The target is a four-helix bundle protein from Bacteroidota, or possibly one domain of it: MARSSGSIGANYIEANENLGVKDLAMHLKISRKEAKESKYWLTLLQDLNPQLHSISSVLISECEELRLIFSSIINKL

The starting design is a 76-residue minibinder: QPLSLRELVALARALFAAAQSGDSERAEYLIRRIMRKIARVKRFLYRFLAEQGIDPAFLDIILDAADDDDDDDDDQ

The two are predicted to dock like this:
């Protein structure tokens, strides 16, 4: 369910078109940190559970890919 | 929101805890949920990149360049 906060900040948004881009960049940076944190937990899982090495390696690689995609997008903003 | 990874963090932490407690059934369940969440996020990101005119086939080239950047997520 979407929350409309546009009415509250409508004047700021109209006067500052860069606010939308800054908000997107902030969300992408948060998502990048979350991808790194997910990778951390999966790395710890792998280190302590060698029998899960194959599947944990896949998940770690996917999280790293997400982190790099977020970084790439942020750099282009 | 499709870009949020808060659930992924929680799932990864829970998977670690389930593995440490020997709960193999819960661990298998969490692995499937993690893979599904990742797939959903990746599908959204690929669609977003395609809308920006970036061919997903060149993603490996982009990832190689970004990897040289800095894998540190904090400023500087």
């Amino acid at each position: 369910m979407a929350r409309s906060s546009g009415s509250i900040g409508a004047n700021y948004i109209e006067a500052n078109e860069n606010l939308g881009v800054k908000d997107l960049a902030m969300h992408l940076k948060i998502s990048r940190k979350e991808a790194k944190e997910s990778k951390y937990w999966l790395t710890l899982l792998q280190d302590l559970n060698p029998q899960l090495h194959s599947i944990s390696s896949v998940l770690i690689s996917e999280c790293e890919e997400l982190r790099l995609i977020f970084s790439s997008i942020i750099n282009k903003l | 929101q499709p870009l949020s990874l808060r659930e992924l963090v929680a799932l990864a932490r829970a998977l670690f805890a389930a593995a440490q407690s020997g709960d193999s059934e819960r661990a298998e369940y969490l692995i499937r949920r993690i893979m599904r969440k990742i797939a959903r996020v990746k599908r959204f990101l690929y669609r977003f990149l395609a809308e920006q005119g970036i061919d997903p086939a060149f993603l490996d080239i982009i990832l190689d360049a970004a990897d040289d950047d800095d894998d540190d997520d904090d400023d500087q």

The site is largely helical. Binder helix 1 runs along target E34, S38, W41 and L45, while helix 2 crosses target L59, the acidic pair E62 and E65, and the nonpolar I69, F70 and I73. All structures and binding effects here are model predictions, and experiments might show otherwise. Mutations always refer to the binder, and each variant is built on and compared with the incumbent, the best design so far.

S4L/L8F/I34Y alters a loop serine grazing target S31 and E34, a helix 1 leucine against S38, and a helix 2 isoleucine against L59. Predicted binding gets worse. The variant cannot be placed reliably, but two new rings may crowd the interface.

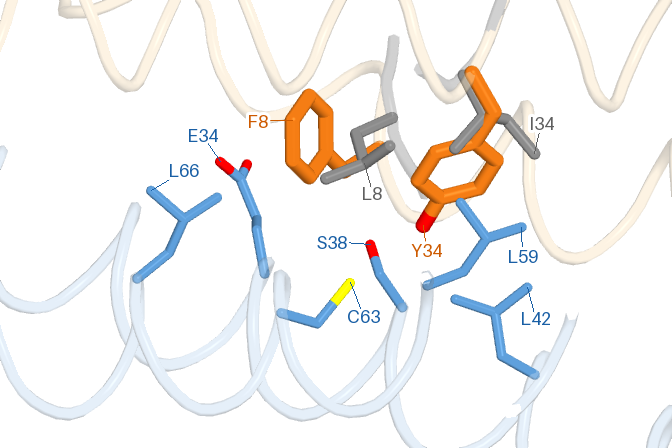
L8F and I34Y laid onto the incumbent's pose near target S38, L42 and L59, with old side chains gray, new ones orange and target residues blue. In every panel, a dashed line is a polar contact in that particular model; a bond that most other predictions lack is treated as absent in the text.

In L5R/V9Y/I34M, helix 1 residues L5 and V9 both start against target E34, with L5 also reaching A35 and F70, while I34 meets target L59. The predicted effect is much weaker binding. No dependable pose emerges; arginine and tyrosine may be too large where the helices approach closely.

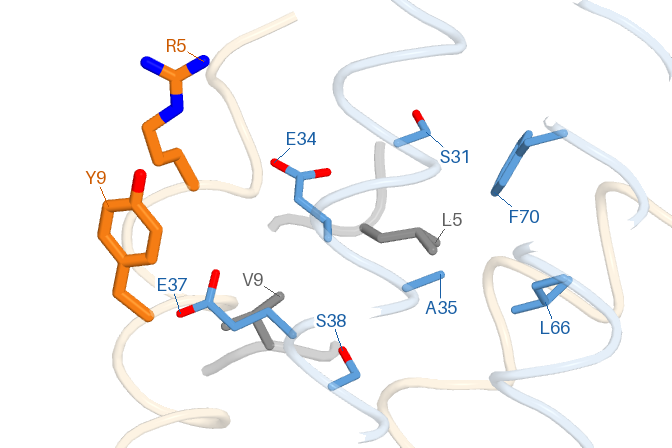
L5R and V9Y laid onto the incumbent's pose near target E34, A35, E37 and F70.

K37Q/V41L/D71S involves little existing contact: in helix 2, K37 has no steady partner and V41 brushes target L66, while D71 in helix 4 skims target K36. This variant is predicted to bind far better, and becomes the incumbent. Q37 and S71 have no lasting partners and L41 still only brushes L66, so the contacts leave the gain unexplained.

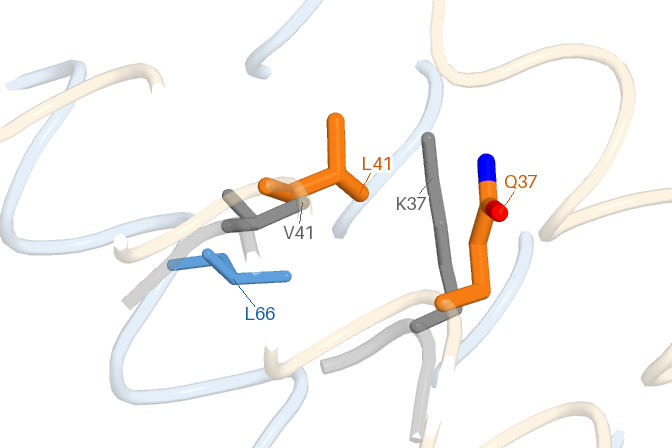
V41L and K37Q, shown with target L66.

L5A/M35R/I38S replaces L5 and two helix 2 residues, M35 against target L59 and I38 against E62 and L66. The predicted outlook is strongly negative. R35 adds a salt bridge to target E62, but binder K42 loses its own to that residue, A5 gives up target A35 and F70, and the pose shifts. S38 hardly reaches its partners, suggesting that position 38 needs more nonpolar bulk.

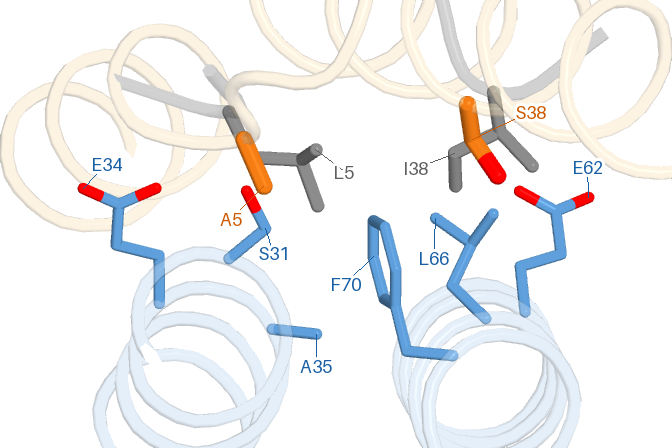
L5A and I38S near target E34, F70, E62 and L66.

A12T/Q20S/L63A changes A12, against target S38 and L42, and Q20, hydrogen-bonded to N49, both in helix 1, plus helix 3's L63, against E65. With these included, the binder is expected to outbind the incumbent, and replaces it. T12 keeps the same partners, perhaps filling the space better, while S20 loses the hydrogen bond and A63 loses contact. No single mutation can be credited.

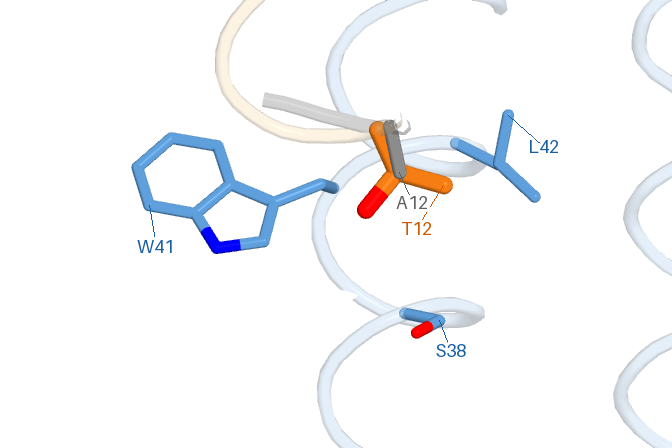
A12T beside target S38, W41 and L42.

L5A/A19R/I38T revisits L5 and I38 and adds helix 1's A19, which lies just within reach of target L45, N49 and L52. Relative to the incumbent, it sharply lowers predicted affinity. R19 now rests on target L45 and L52, and T38 retains E62 and L66, yet A5 contacts less and the pose moves. A hydroxyl may be unwelcome beside target L66.

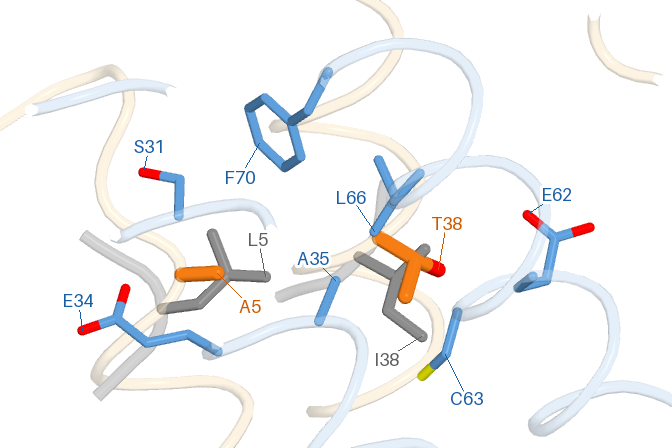
L5A and I38T near target E34, F70, E62 and L66.

R6N/I38N/F58Q removes helix 1's salt bridge to target E34, the isoleucine over E62 and L66, and a helix 3 ring against S72 and K76. Modelled binding gets far worse. Without a trustworthy pose the cause is uncertain, though a polar residue at 38 again accompanies a loss.

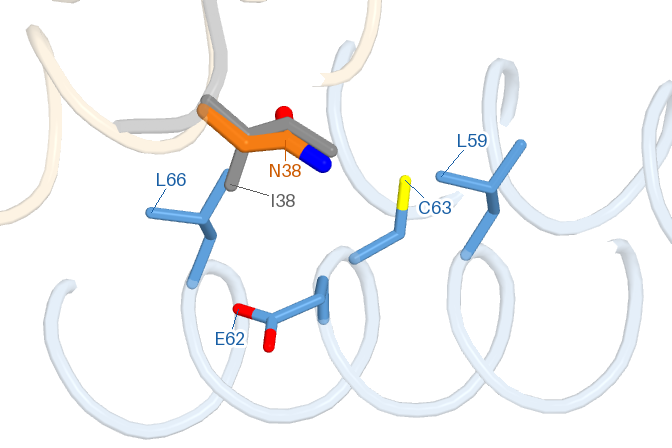
I38N laid onto the incumbent's pose near target L59, E62, C63 and L66.

V9E/F58L/I62F alters V9, against target E34 and E37, along with F58 and its helix 3 neighbour I62, against L68 and S72. The expected effect is weaker binding. E9 hydrogen-bonds to target W41 but sits near E37, where like charges plausibly repel. L58 loses steady contact, and F62 keeps only target L68.

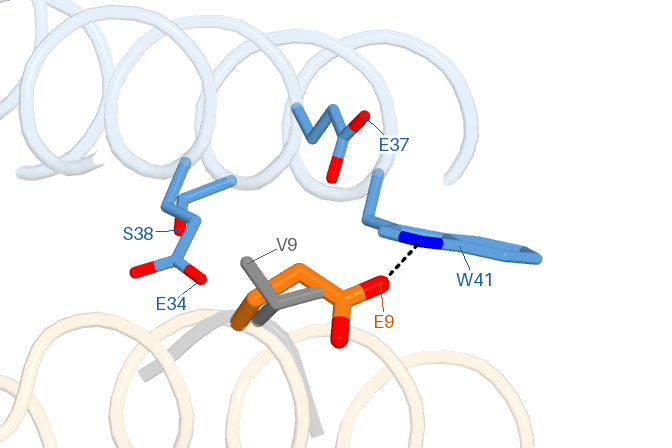
V9E among target E34, E37, S38 and W41.

R13L/A19Q/L41R replaces helix 1's R13, which lies on target W41, the marginal A19, and L41, by now settled against target L66. The variant is predicted to bind far worse. Its placement is unresolved, but it may miss the favorable pairing of arginine with a tryptophan ring.

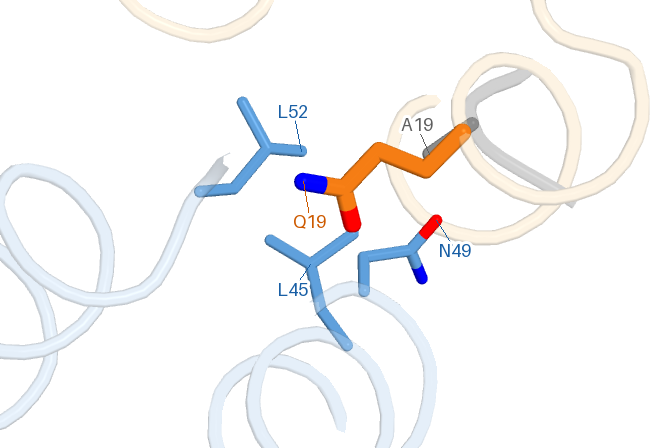
A19Q laid onto the incumbent's pose near target L45, N49 and L52.

Q1L/L5Q/L41N changes the terminal Q1, glancing off target H27, and the leucines that meet target F70 and L66. The computed outlook for binding is neutral, and the incumbent stays. L1 remains peripheral, Q5 contacts target S31, E34 and F70, and N41 lets go of L66. Neither leucine appears essential, although new contacts from binder L3, K42 and L59 may compensate.

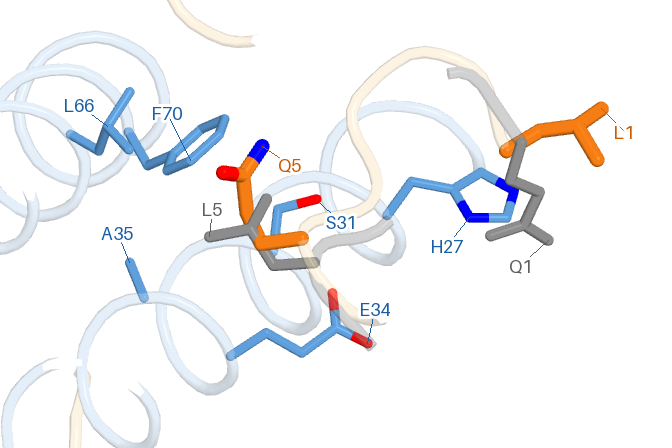
L5Q and Q1L near target H27, S31, E34 and F70.

L3Q/R13I/L41F takes in the loop residue L3, which makes a backbone hydrogen bond to target S31, with R13 on W41 and L41 on L66. With these mutations, the binder is predicted to fall far short of the incumbent. The pose shifts, Q3 loses its bond, and F41 scarcely meets target L66. I13 still touches target W41, so nonpolar contact alone may not replace arginine.

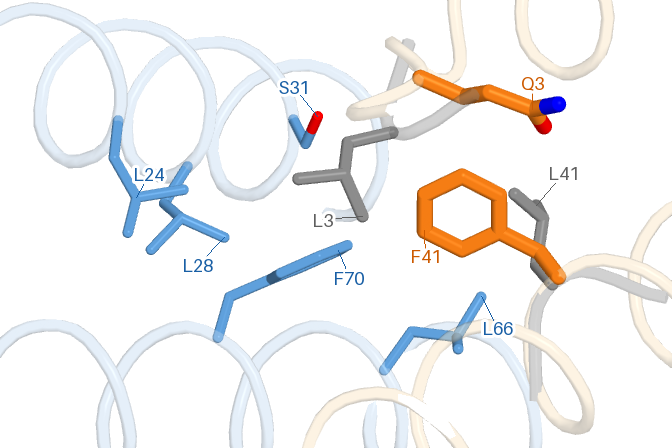
L3Q and L41F near target L28, S31, L66 and F70.

L45W/Y46F/A66L alters helix 2's L45, against target I69 and F70, and Y46, against I69 and hydrogen-bonded to E65, plus the loop residue A66 near L68. Against the incumbent baseline, computed affinity drops steeply. W45 adds target L28 and I73, F46 forfeits the hydrogen bond, and binder L66 reaches target N75. The shifted pose suggests that tryptophan may displace the helix to make room.

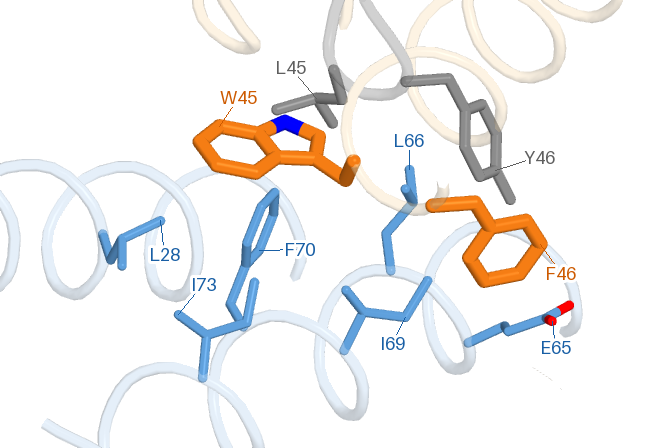
L45W and Y46F near target L28, E65, I69, F70 and I73.

L5I/R13F/L49Y changes L5 by target E34 and F70, R13 on W41, and helix 2's L49 on I73. Here predicted binding gets much worse. I5 loses the backbone bond to target E34, F13 stays on W41, and Y49 hydrogen-bonds to S72 and the I73 backbone in a displaced pose. The missing arginine and the added bulk are both plausible causes.

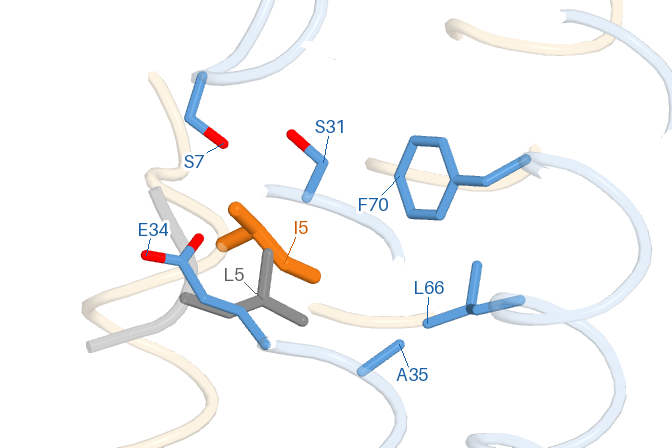
L5I near target S31, E34, A35 and F70.

R6H/K42E/A66R replaces the peripheral A66 and two salt-bridging residues, R6 with target E34 and helix 2's K42 with E62 and E65. The predicted result is far weaker binding. H6 still hydrogen-bonds to target E34, and R66 finds no steady partner. E42 faces two target glutamates, probably turning attraction into repulsion.

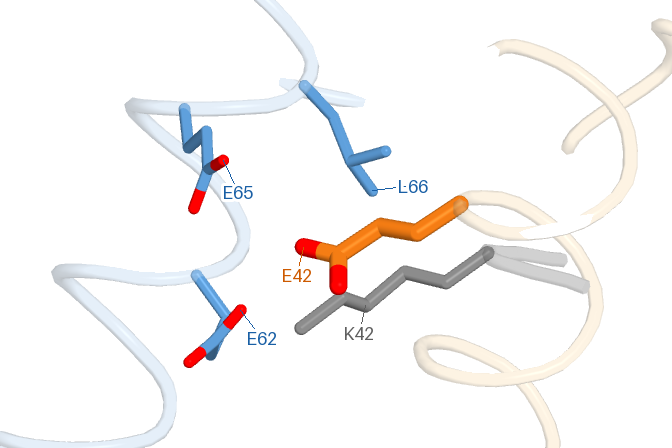
K42E beside target E62, E65 and L66.

I38F/I54L/D75E changes I38 on target E62 and L66, the loop residue I54 at the edge of K76, and the unengaged D75 in helix 4. This variant is expected to bind about equally, and is not retained. F38 extends to target L59 and C63, L54 meets K76, and E75 stays free. Position 38 seems to accept a larger nonpolar group where small polar ones fared poorly.

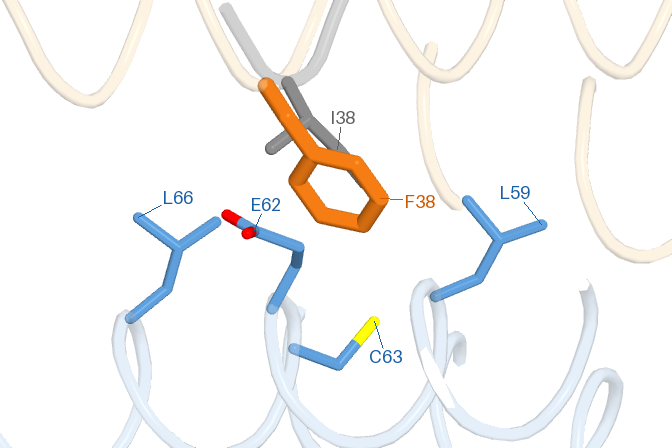
I38F among target L59, E62, C63 and L66.

V9Y/K42R/I54Y enlarges V9 by target E34 and E37, K42 by the acidic pair, and I54 near K76. The predicted outlook is strongly negative, with no credible pose. Since R42 preserves the charge, crowding is a likelier explanation, perhaps from Y9, which featured in an earlier large loss.

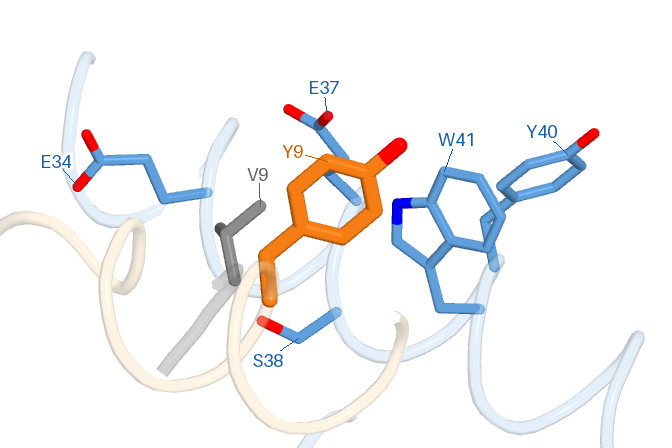
V9Y laid onto the incumbent's pose near target E37, S38, Y40 and W41.

S4T/F48Y/F58I alters the lightly engaged S4, helix 2's F48 against target L24 and I73, and F58 against S72 and K76. So modified, the binder is expected to trail the incumbent badly. T4 changes little, I58 loses contact, and Y48 gives up target L24, possibly because its hydroxyl suits that nonpolar patch poorly.

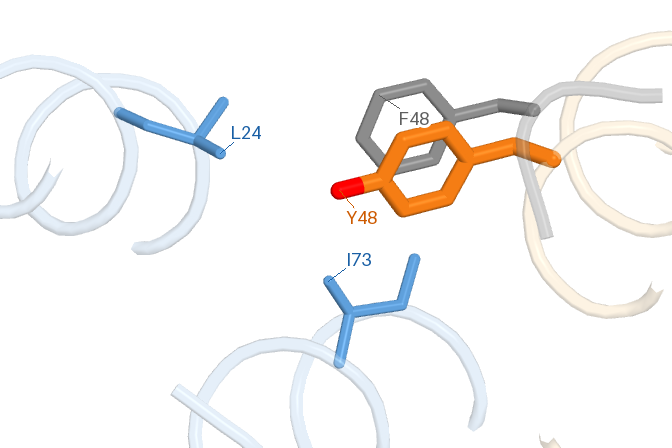
F48Y with target L24 and I73.

L5A/L49A/F58D trims L5 by target E34, A35 and F70, L49 on I73, and F58 on S72 and K76. From the incumbent baseline it raises predicted affinity, and is adopted. A5 keeps only target E34, A49 still meets I73, and D58 lies against K76, a plausible charge match although no salt bridge appears. Binder L45 gains target I73, perhaps helped by the smaller residue at 49, while Y46 loses its bond to E65. The presence of L5A here suggests that the earlier losses owed more to its companion mutations.

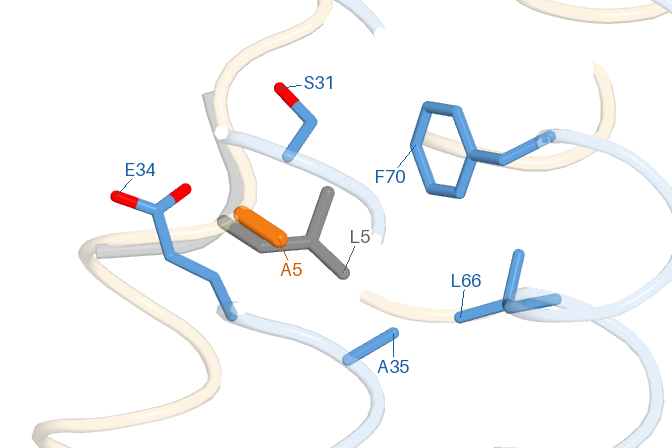
L5A near target S31, E34, A35 and F70.

The best design overall carries L5A/A12T/Q20S/K37Q/V41L/L49A/F58D/L63A/D71S and is predicted, with a confident interface, to bind far better than the starting design: QPLSARELVALTRALFAAASSGDSERAEYLIRRIMRQIARLKRFLYRFAAEQGIDPADLDIIADAADDDDSDDDDQ

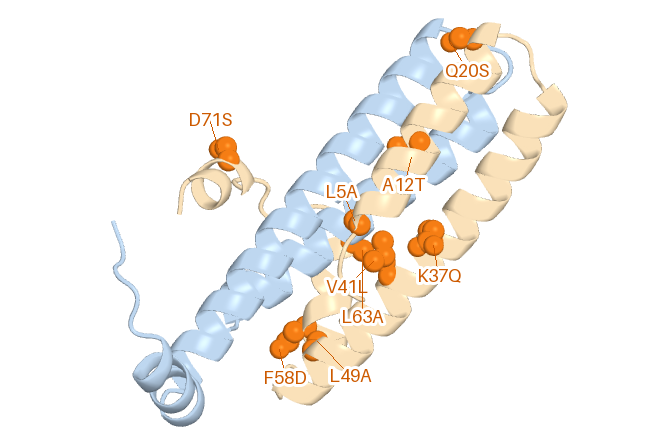
The final complex, with the target pale blue, the binder pale orange, and side chains that differ from the start as orange spheres.

Because mutations came in threes, preferences at single positions remain inferences. On binder helix 1, the predictions favor compact residues at 5, 9 and 12 along target E34 to L42, with arginine at 6 for E34 and at 13 for W41. L15 and F16, never varied, cover the patch around target L45. On helix 2, they favor a substantial nonpolar side chain at 38 over target L66, lysine at 42 for E62 and E65, and leucine at 45 and phenylalanine at 48 around I73. Alanine suffices at 49, and aspartate suits 58 near target K76. The predictions disfavor small polar residues at 38, acids facing the target's glutamates, and bulky rings at 9, 45 or 49, and they often rate a variant lower despite added contacts when its pose shifts.